Student: The target is the ribosome maturation factor RimM from Pseudomonadota: MAARADRKVLLGVVAAAHGVRGELRIRSLCAEPADIGSYGPLSDEKGMRTFTVRPTGTSTKGDVIARIDGIADRTAAESLRGLRLYAARSRLPPPEPGEWYEDDLIGLAAHGSDGRAWGTVLAVHDFGAGTVLELSGGGHGRSFMVPFTAQAVPAVDVEGGTITVDPPAGLLEDRTGSSRRGDGQEGED

The starting nanobody is: EVQLVESGGRLVRTGGSLRLSCAASGSTSSLRIMGWFRQAPGKEREVVALIGAGDGIAWHADFVKGRFTISRDNAKNTVYLQMNSLKPEDTAVYYCAAFDEDLKEGYWGQGTQVTVSS

The predicted pose of the binder on its target:
């Protein structure tokens, strides 16, 4: 039995340089945005570079303004645009009740309240006004989106590895007739 | 880098139909999801419908089920919301939204007003 690898968790993405002294605007995925600086050095996905992030403020949209050690001017800061910043999962506290790390949601098995399988969580997307889950679609090879709301996702069981979803209404609303069985020949529905 | 421009909102009477359009421009290749949200006076912004970039699979909120249909024209980078059987409670500013997975950032249009009269 292999020991469990200490997984990397995405905590933020460098969105832009900020000012001329090497500060950066970082899109933080932490519940408290500035907490991205609280978990020790961050790294790229493969752990090849480390980054000591020192928050200095927030933007009006809740992004973190920060310095990264060794980044002293705007040109150096611009070179990091798009950089994804990770921490080892073991350095992160348990989430607060009602909150989840994106990495803990990815891979959960999705089922409807009736038990029908809807695949697994592929990604978590945050529009700022709400979070949306992307699901793999239950073996059809097509992904689909579900808003992460109490209505559309009534239950999350990270320890059990499952998430309960209200299936998307749009899968049936495109006037698809009987082609779901793969043998439909002309005909109206 | 991404700009969203809605159009098509106007005054219509109850039972009428309306089609909203949202054109996306800029660095659109990383947009995984687009959708429509709305905000009525004094209420929180709420999701109306979502659509994925590649397969066109859509999600619609229960309160518009059977009446509204989201669709996407990938060649034009345009998302539509067909609104049928309109009710006064559909009166709101309708916003187009998109999510850039590379930057983990949501983008919003300026909104288009839909007003449904009795």
């Amino acid at each position: 039995m292999a020991a469990r690898a200490d997984r990397k968790v995405l905590l933020g993405v460098v969105a832009a340089a900020h000012g001329v002294r090497g500060e950066l605007r970082i899109r933080s995925l932490c519940a408290e945005p500035a907490d991205i600086g609280s978990y020790g050095p961050l790294s790229d996905e493969k752990g090849m570079r480390t980054f000591t992030v020192r928050p200095t403020g927030t933007s009006t949209k809740g992004d973190v303004i920060a310095r990264i050690d060794g980044i002293a001017d705007r040109t150096a800061a611009e070179s990091l645009r798009g950089l994804r910043l990770y921490a080892a999962r073991s350095r992160l506290p348990p989430p607060e009740p009602g909150e989840w790390y994106e990495d803990d949601l990815i891979g959960l098995a999705a089922h409807g309240s009736d038990g029908r399988a809807w695949g697994t969580v592929l990604a978590v997307h945050d529009f700022g006004a709400g979070t949306v889950l992307e699901l793999s679609g239950g073996g059809h090879g097509r992904s689909f989106m579900v808003p992460f709301t109490a209505q559309a996702v009534p239950a999350v069981d990270v320890e059990g590895g499952t998430i309960t979803v209200d299936p998307p209404a749009g899968l049936l609303e495109d006037r698809t007739g009987s082609s779901r069985r793969g043998d439909g020949q002309e005909g109206e529905d | 880098e991404v700009q969203l421009v809605e159009s098509g909102g106007r005054l219509v009477r109850t039972g009428g139909s309306l089609r909203l359009s949202c054109a996306a421009s800029g660095s659109t290749s990383s947009l995984r999801i687009m959708g429509w949200f709305r905000q009525a006076p004094g209420k929180e912004r709420e999701v109306v419908a979502l659509i994925g970039a590649g397969d066109g699979i859509a999600w619609h909120a229960d309160f518009v089920k059977g009446r509204f249909t989201i669709s996407r024209d990938n060649a034009k980078n345009t998302v539509y919301l067909q609104m049928n059987s309109l009710k006064p409670e559909d009166t709101a500013v309708y916003y187009c939204a998109a999510f850039d997975e590379d930057l983990k950032e949501g983008y919003w249009g300026q909104g288009t007003q839909v007003t449904v009269s009795s």

How does it sit?

Tutor: All structures and outcomes here are computed predictions, not assay results. Numbering runs sequentially along each chain. The binder's Ile33, Phe37, Ala97, Phe99 and Trp108 surround RimM's Phe127, while CDR2 covers RimM's Met145 and CDR3 reaches its Arg27 and Arg84. Each step is compared with the template, the best design so far.

Student: The binder's Asp55, in CDR2, only grazes RimM's Arg142 and Ser143. Should D55Y be avoided?

Tutor: Yes, predicted binding drops sharply. No reliable pose emerges, so contacts cannot explain why.

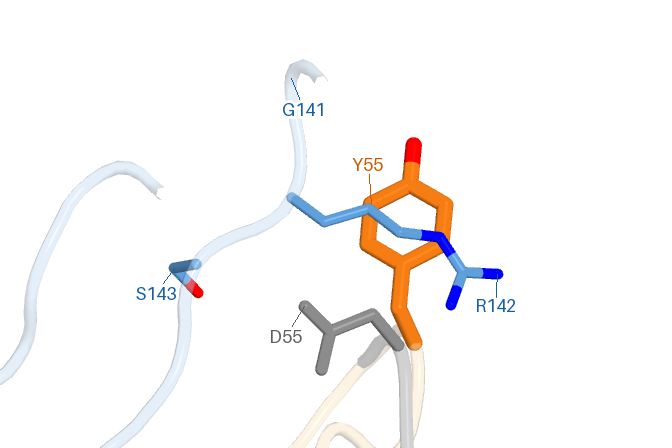
D55Y near RimM's Arg142 and Ser143, with the old side chain gray, the new one orange and target residues blue. Each close-up shows one of several predicted models, with close polar atoms joined by dashes; the text follows the consensus of the predictions, so the two can differ.

Student: At that same lightly touching position, would D55W be a gain or a loss?

Tutor: A predicted loss, again with an uncertain pose. Both aromatics fare poorly, so aspartate's small size or negative charge may matter.

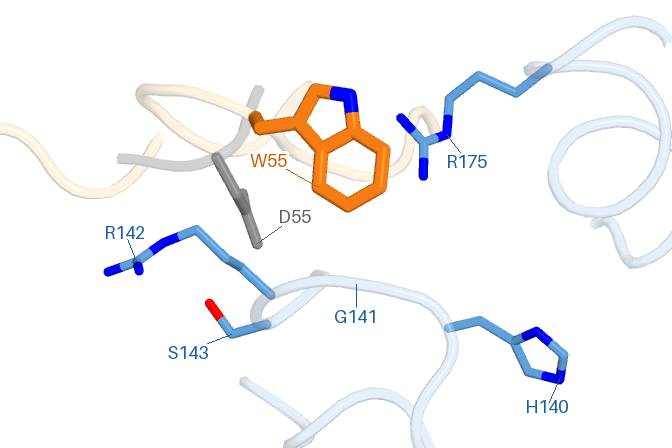
D55W with RimM's Arg142, Ser143 and Arg175.

Student: In CDR3, Lys104 lies against RimM's Leu10, Val13 and Leu29, near its Arg84, with a salt bridge to its Glu102 and a backbone hydrogen bond to its Arg27. Does the K104P variant bind more tightly?

Tutor: No, modelled binding is weaker, with no dependable pose. Proline lacks an amide hydrogen and restricts the backbone, which might disrupt that bond.

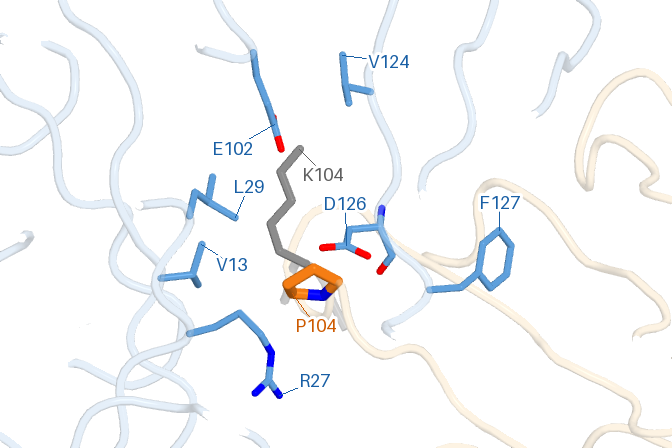
K104P among RimM's Val13, Arg27, Leu29 and Glu102.

Student: The binder's Ala97, in CDR3, touches RimM's Phe127. After A97V, does it attach better?

Tutor: No, about as before in the predictions. Valine keeps that contact as the pose shifts, so the extra bulk seems merely tolerated.

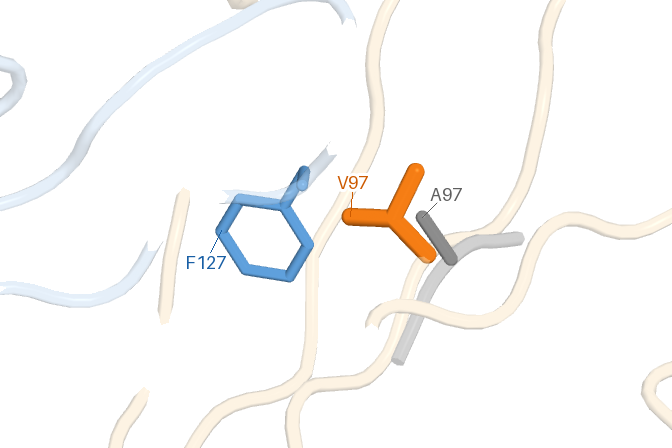
A97V beside RimM's Phe127.

Student: Its neighbor Ala98 scarcely reaches RimM's Phe127. Should A98I be avoided?

Tutor: Yes, computed binding falls. The pose is too uncertain to supply a reason, though isoleucine may crowd the loop's base.

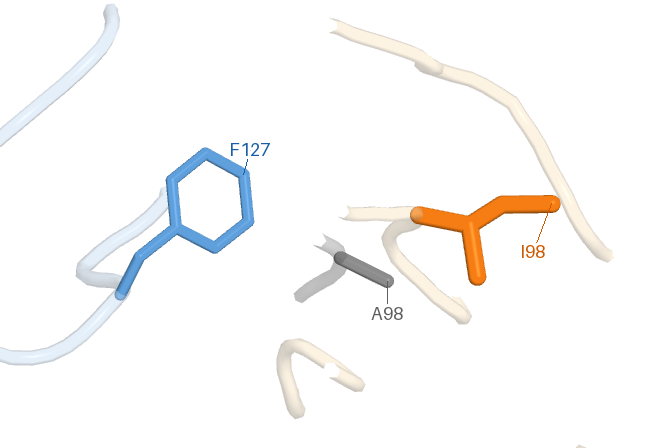
A98I with RimM's Phe127.

Student: Phe99 in CDR3 rests on RimM's His125, Asp126 and Phe127. Would F99Y be a gain or a loss?

Tutor: A predicted gain, and Tyr99 enters the template. It touches the same three residues, so the cause is unclear; perhaps the hydroxyl suits this partly polar patch.

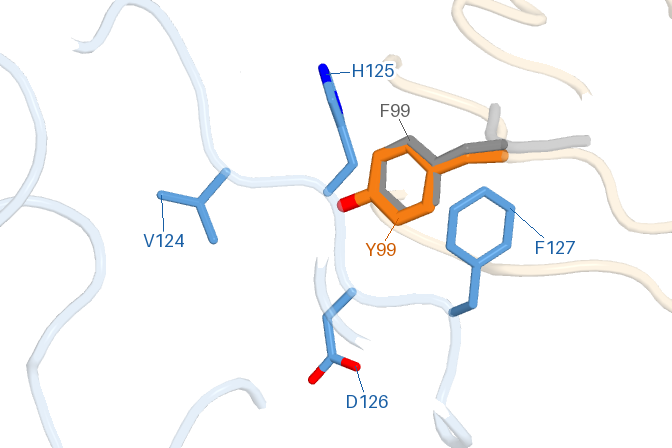
F99Y against RimM's His125, Asp126 and Phe127.

Student: In this template, CDR3's Glu105 just brushes RimM's Arg27. Does the E105L variant bind more tightly?

Tutor: No, predicted binding is essentially unchanged, and the template keeps glutamate. Leucine leans on that arginine, suggesting a negative charge is dispensable here.

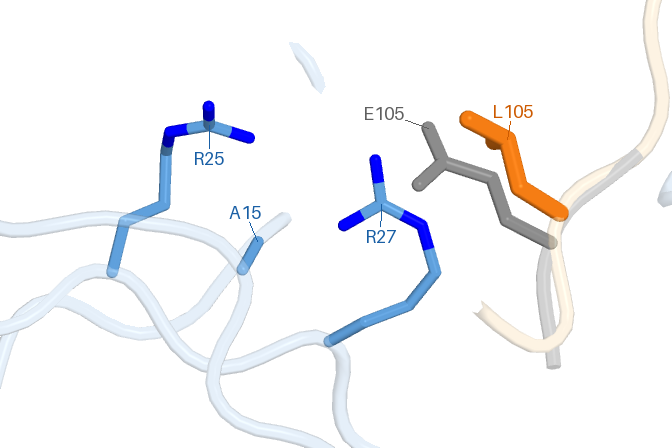
E105L near RimM's Ala15, Arg25 and Arg27.

Student: Gly54 in CDR2 makes no lasting contact with RimM. After G54S, does the binder attach better?

Tutor: Yes, it is predicted to, and Ser54 is carried forward. Serine makes no lasting contact either, but the pose shifts: the binder's Val47 and Leu50 meet RimM's Leu171, and its Ile57 meets RimM's Glu173, while its Arg32 loses a salt bridge to RimM's Glu134. Replacing flexible glycine may act indirectly, through loop shape.

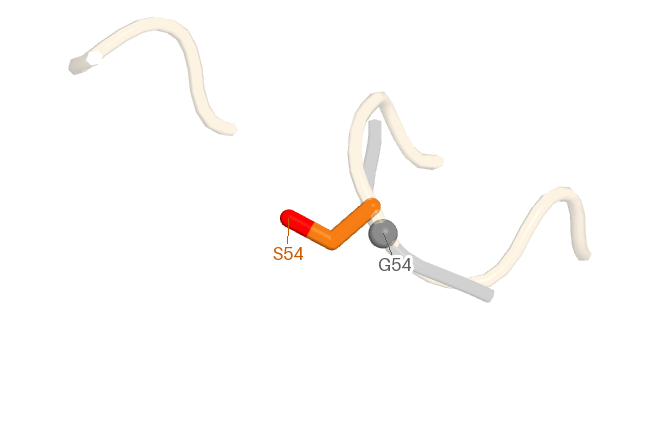
G54S, with no target residue close enough to draw.

Student: Gly106 in CDR3 skims RimM's Asp126 and Phe127. Should G106A be avoided?

Tutor: On its own, yes: expected binding drops. Alanine presses on RimM's Phe127, but the binder shifts and gives up contacts with RimM's Leu171, possibly a poor trade.

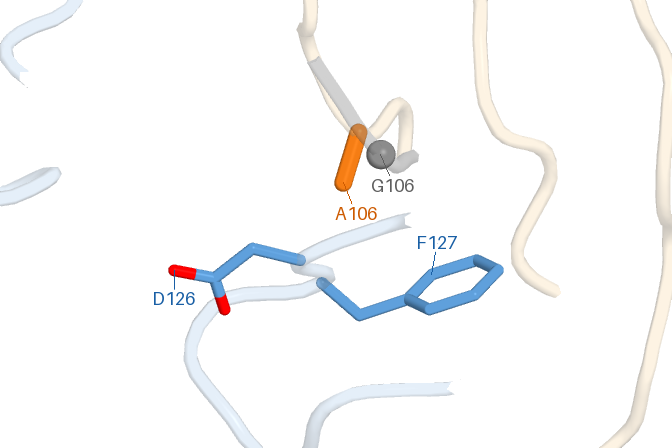
G106A beside RimM's Asp126 and Phe127.

Student: CDR2's Ile57 now lies against RimM's Glu173. Would I57Y be a gain or a loss?

Tutor: A large predicted loss. Tyrosine reaches RimM's Arg142 and Leu171, but the binder's Val47 and Leu50 leave that leucine, and its Trp59 loses a hydrogen bond to RimM's Ser143. The ring seems to displace its neighbors.

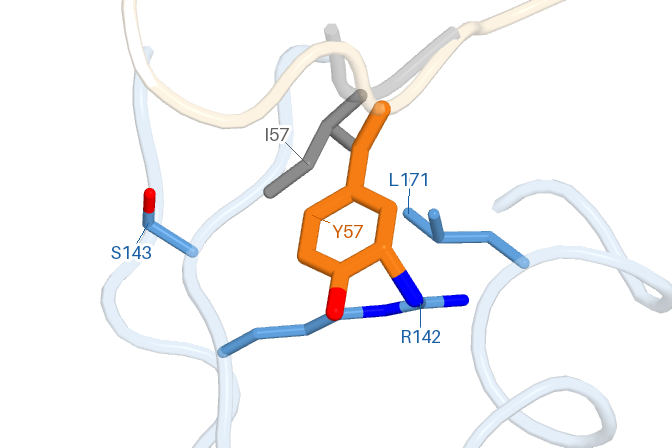
I57Y with RimM's Arg142, Ser143 and Leu171.

Student: The template's Glu105 now forms a salt bridge with RimM's Arg27, while its Gly106 skims RimM's Asp126 and Phe127. Does the variant with E105R and G106A bind more tightly?

Tutor: No, computed binding is about level, so neither is kept. In a shifted pose, Arg105 pairs with RimM's Asp63 and Ala106 touches RimM's Phe127. Since G106A alone is unfavorable, arginine probably compensates.

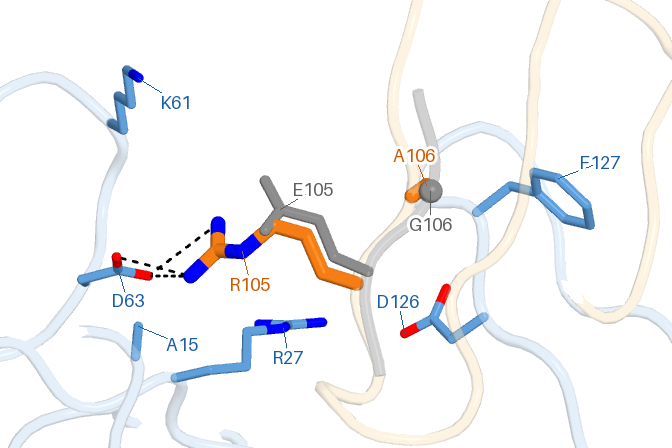
E105R and G106A with RimM's Arg27, Asp63, Asp126 and Phe127.

Student: Ala58 in CDR2 lightly touches RimM from Leu172 to Arg175. After A58T, does the binder attach better?

Tutor: No, it is modelled to attach less well. Threonine grazes only RimM's Arg175, and binder contacts with RimM's Leu171 and Glu173 are lost. A branched side chain may push this segment away.

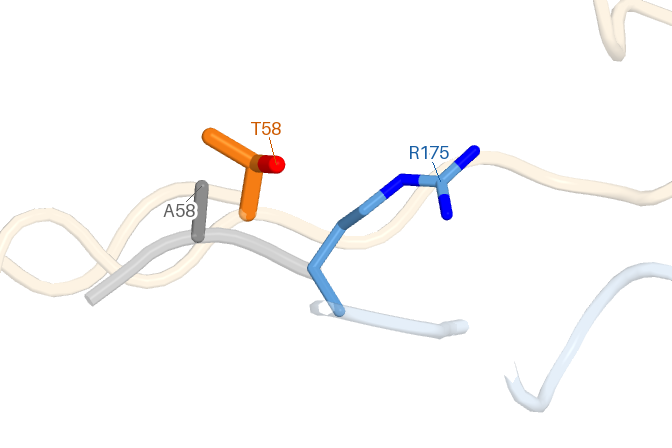
A58T near RimM's Arg175.

Student: The template's Tyr99 sits on RimM's Asp126 and Phe127. Should Y99N be avoided?

Tutor: Yes, predicted binding drops. The pose shifts, with asparagine still touching RimM's Phe127 and hydrogen-bonding to the backbone of its Asp126. That bond apparently cannot replace a ring's broad surface.

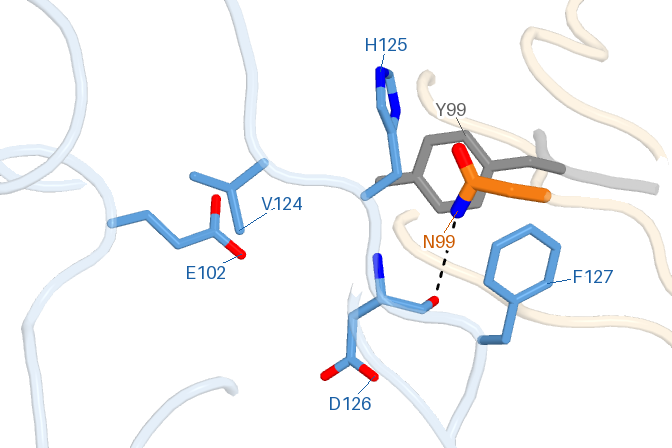
Y99N with RimM's His125, Asp126 and Phe127.

Student: The binder's Asp102, in CDR3, brushes RimM's Val13 and Arg84, and its Glu105 pairs with RimM's Arg27. Would D102L with E105R be a gain or a loss?

Tutor: A computed gain, and both join the template. Leu102 makes only glancing contact, while Arg105 pairs with RimM's Asp63 despite the target's nearby Arg25 and Arg27. The binder's Glu1 and Arg32 also gain salt bridges, to RimM's Lys61 and Glu134 respectively. These pairings may help, but this step isolates neither mutation.

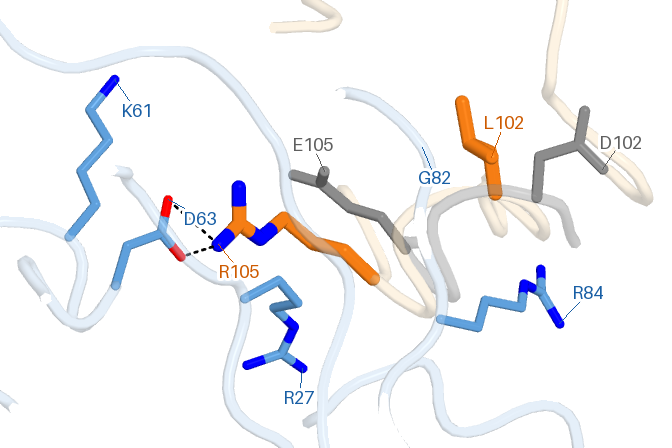
D102L and E105R with RimM's Arg27, Asp63, Gly82 and Arg84.

Student: Leu50 in CDR2 nestles against RimM's Val132 and Met145. Does the L50W variant bind more tightly?

Tutor: No, predicted binding is far weaker. Tryptophan keeps both partners, but the binder moves and its Val47 loses RimM's Pro147 and Leu171. The ring is probably too large for the space.

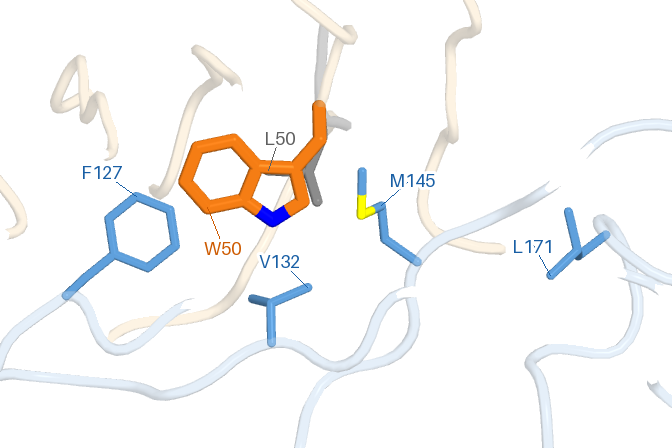
L50W among RimM's Phe127, Val132, Met145 and Leu171.

Student: The binder's Tyr99 covers RimM's His125, Asp126 and Phe127, and its Gly106 grazes the latter two. After Y99V and G106N, does it attach better?

Tutor: No, far less well in the predictions. Val99 retains only RimM's Phe127; Asn106 touches it too and hydrogen-bonds to the backbone of RimM's Asp126. Losing the ring and enlarging the glycine may both contribute.

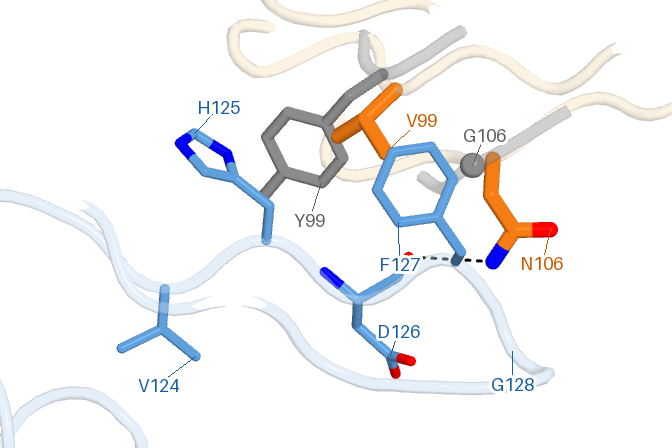
Y99V and G106N with RimM's His125, Asp126 and Phe127.

Student: Leu103 in CDR3 rests on RimM's Ala15. Should L103T be avoided?

Tutor: Yes, expected binding falls steeply. Threonine holds no consistent contact, and the pose shifts. Leucine's nonpolar reach likely anchors the loop.

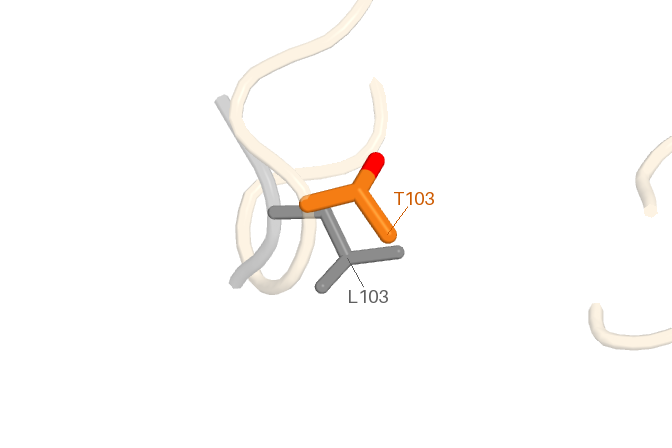
L103T, with no target residue near enough to show.

Student: The binder's Lys104 still touches RimM's Leu10 and Leu29, hydrogen-bonds to its Arg27 and pairs with its Glu102. Would K104V be a gain or a loss?

Tutor: A predicted loss. Valine keeps the backbone bond and touches RimM's Leu10, Val13 and Leu29, so the missing salt bridge is the likely cost. Proline cannot form that bridge either.

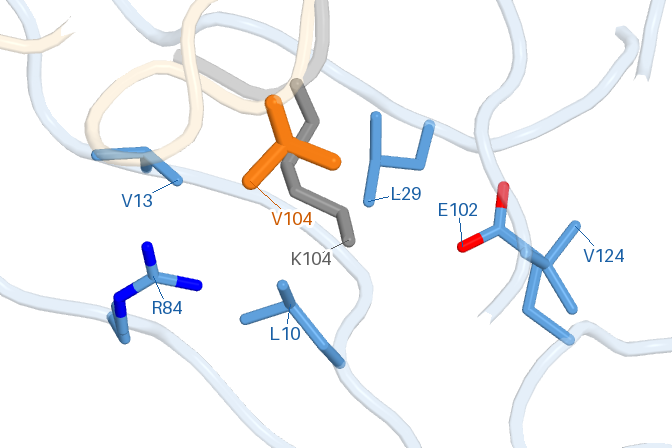
K104V among RimM's Leu10, Val13, Leu29 and Glu102.

Student: Which design ranks highest overall?

Tutor: The one carrying G54S, F99Y, D102L and E105R, predicted to bind far better than the start, with a confidently modelled interface: EVQLVESGGRLVRTGGSLRLSCAASGSTSSLRIMGWFRQAPGKEREVVALIGASDGIAWHADFVKGRFTISRDNAKNTVYLQMNSLKPEDTAVYYCAAYDELLKRGYWGQGTQVTVSS

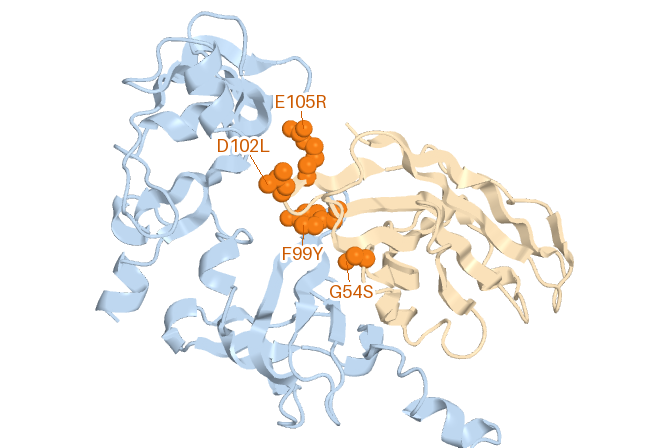
The final complex, with RimM pale blue, the binder pale orange and side chains that differ from the start as orange spheres.

Student: So what does RimM want from a binder?

Tutor: The predictions favor enclosing RimM's Phe127 with the binder's Ile33, Phe37, Ala97 and Trp108, plus an aromatic at position 99, preferably tyrosine. Further along CDR3, they favor nonpolar Leu103 on RimM's Ala15, positive Lys104 at RimM's Glu102, and Leu102 together with Arg105, which reaches RimM's Asp63.

They also favor a second patch, where the binder's Val47, Leu50, Ile57 and Trp59 cover RimM's Met145, Leu171 and Glu173, perhaps helped indirectly by the binder's Ser54. Alongside, the binder's Ala58, His60 and Asp62 make backbone hydrogen bonds with RimM's Asp174, Leu172 and Gly170.

They argue against large aromatics at binder positions 50, 55 and 57, against enlarging its Ala58, Ala98 or Gly106, and against shortening its Tyr99, Leu103 or Lys104. A new local contact often fails to pay for those lost when the whole binder shifts.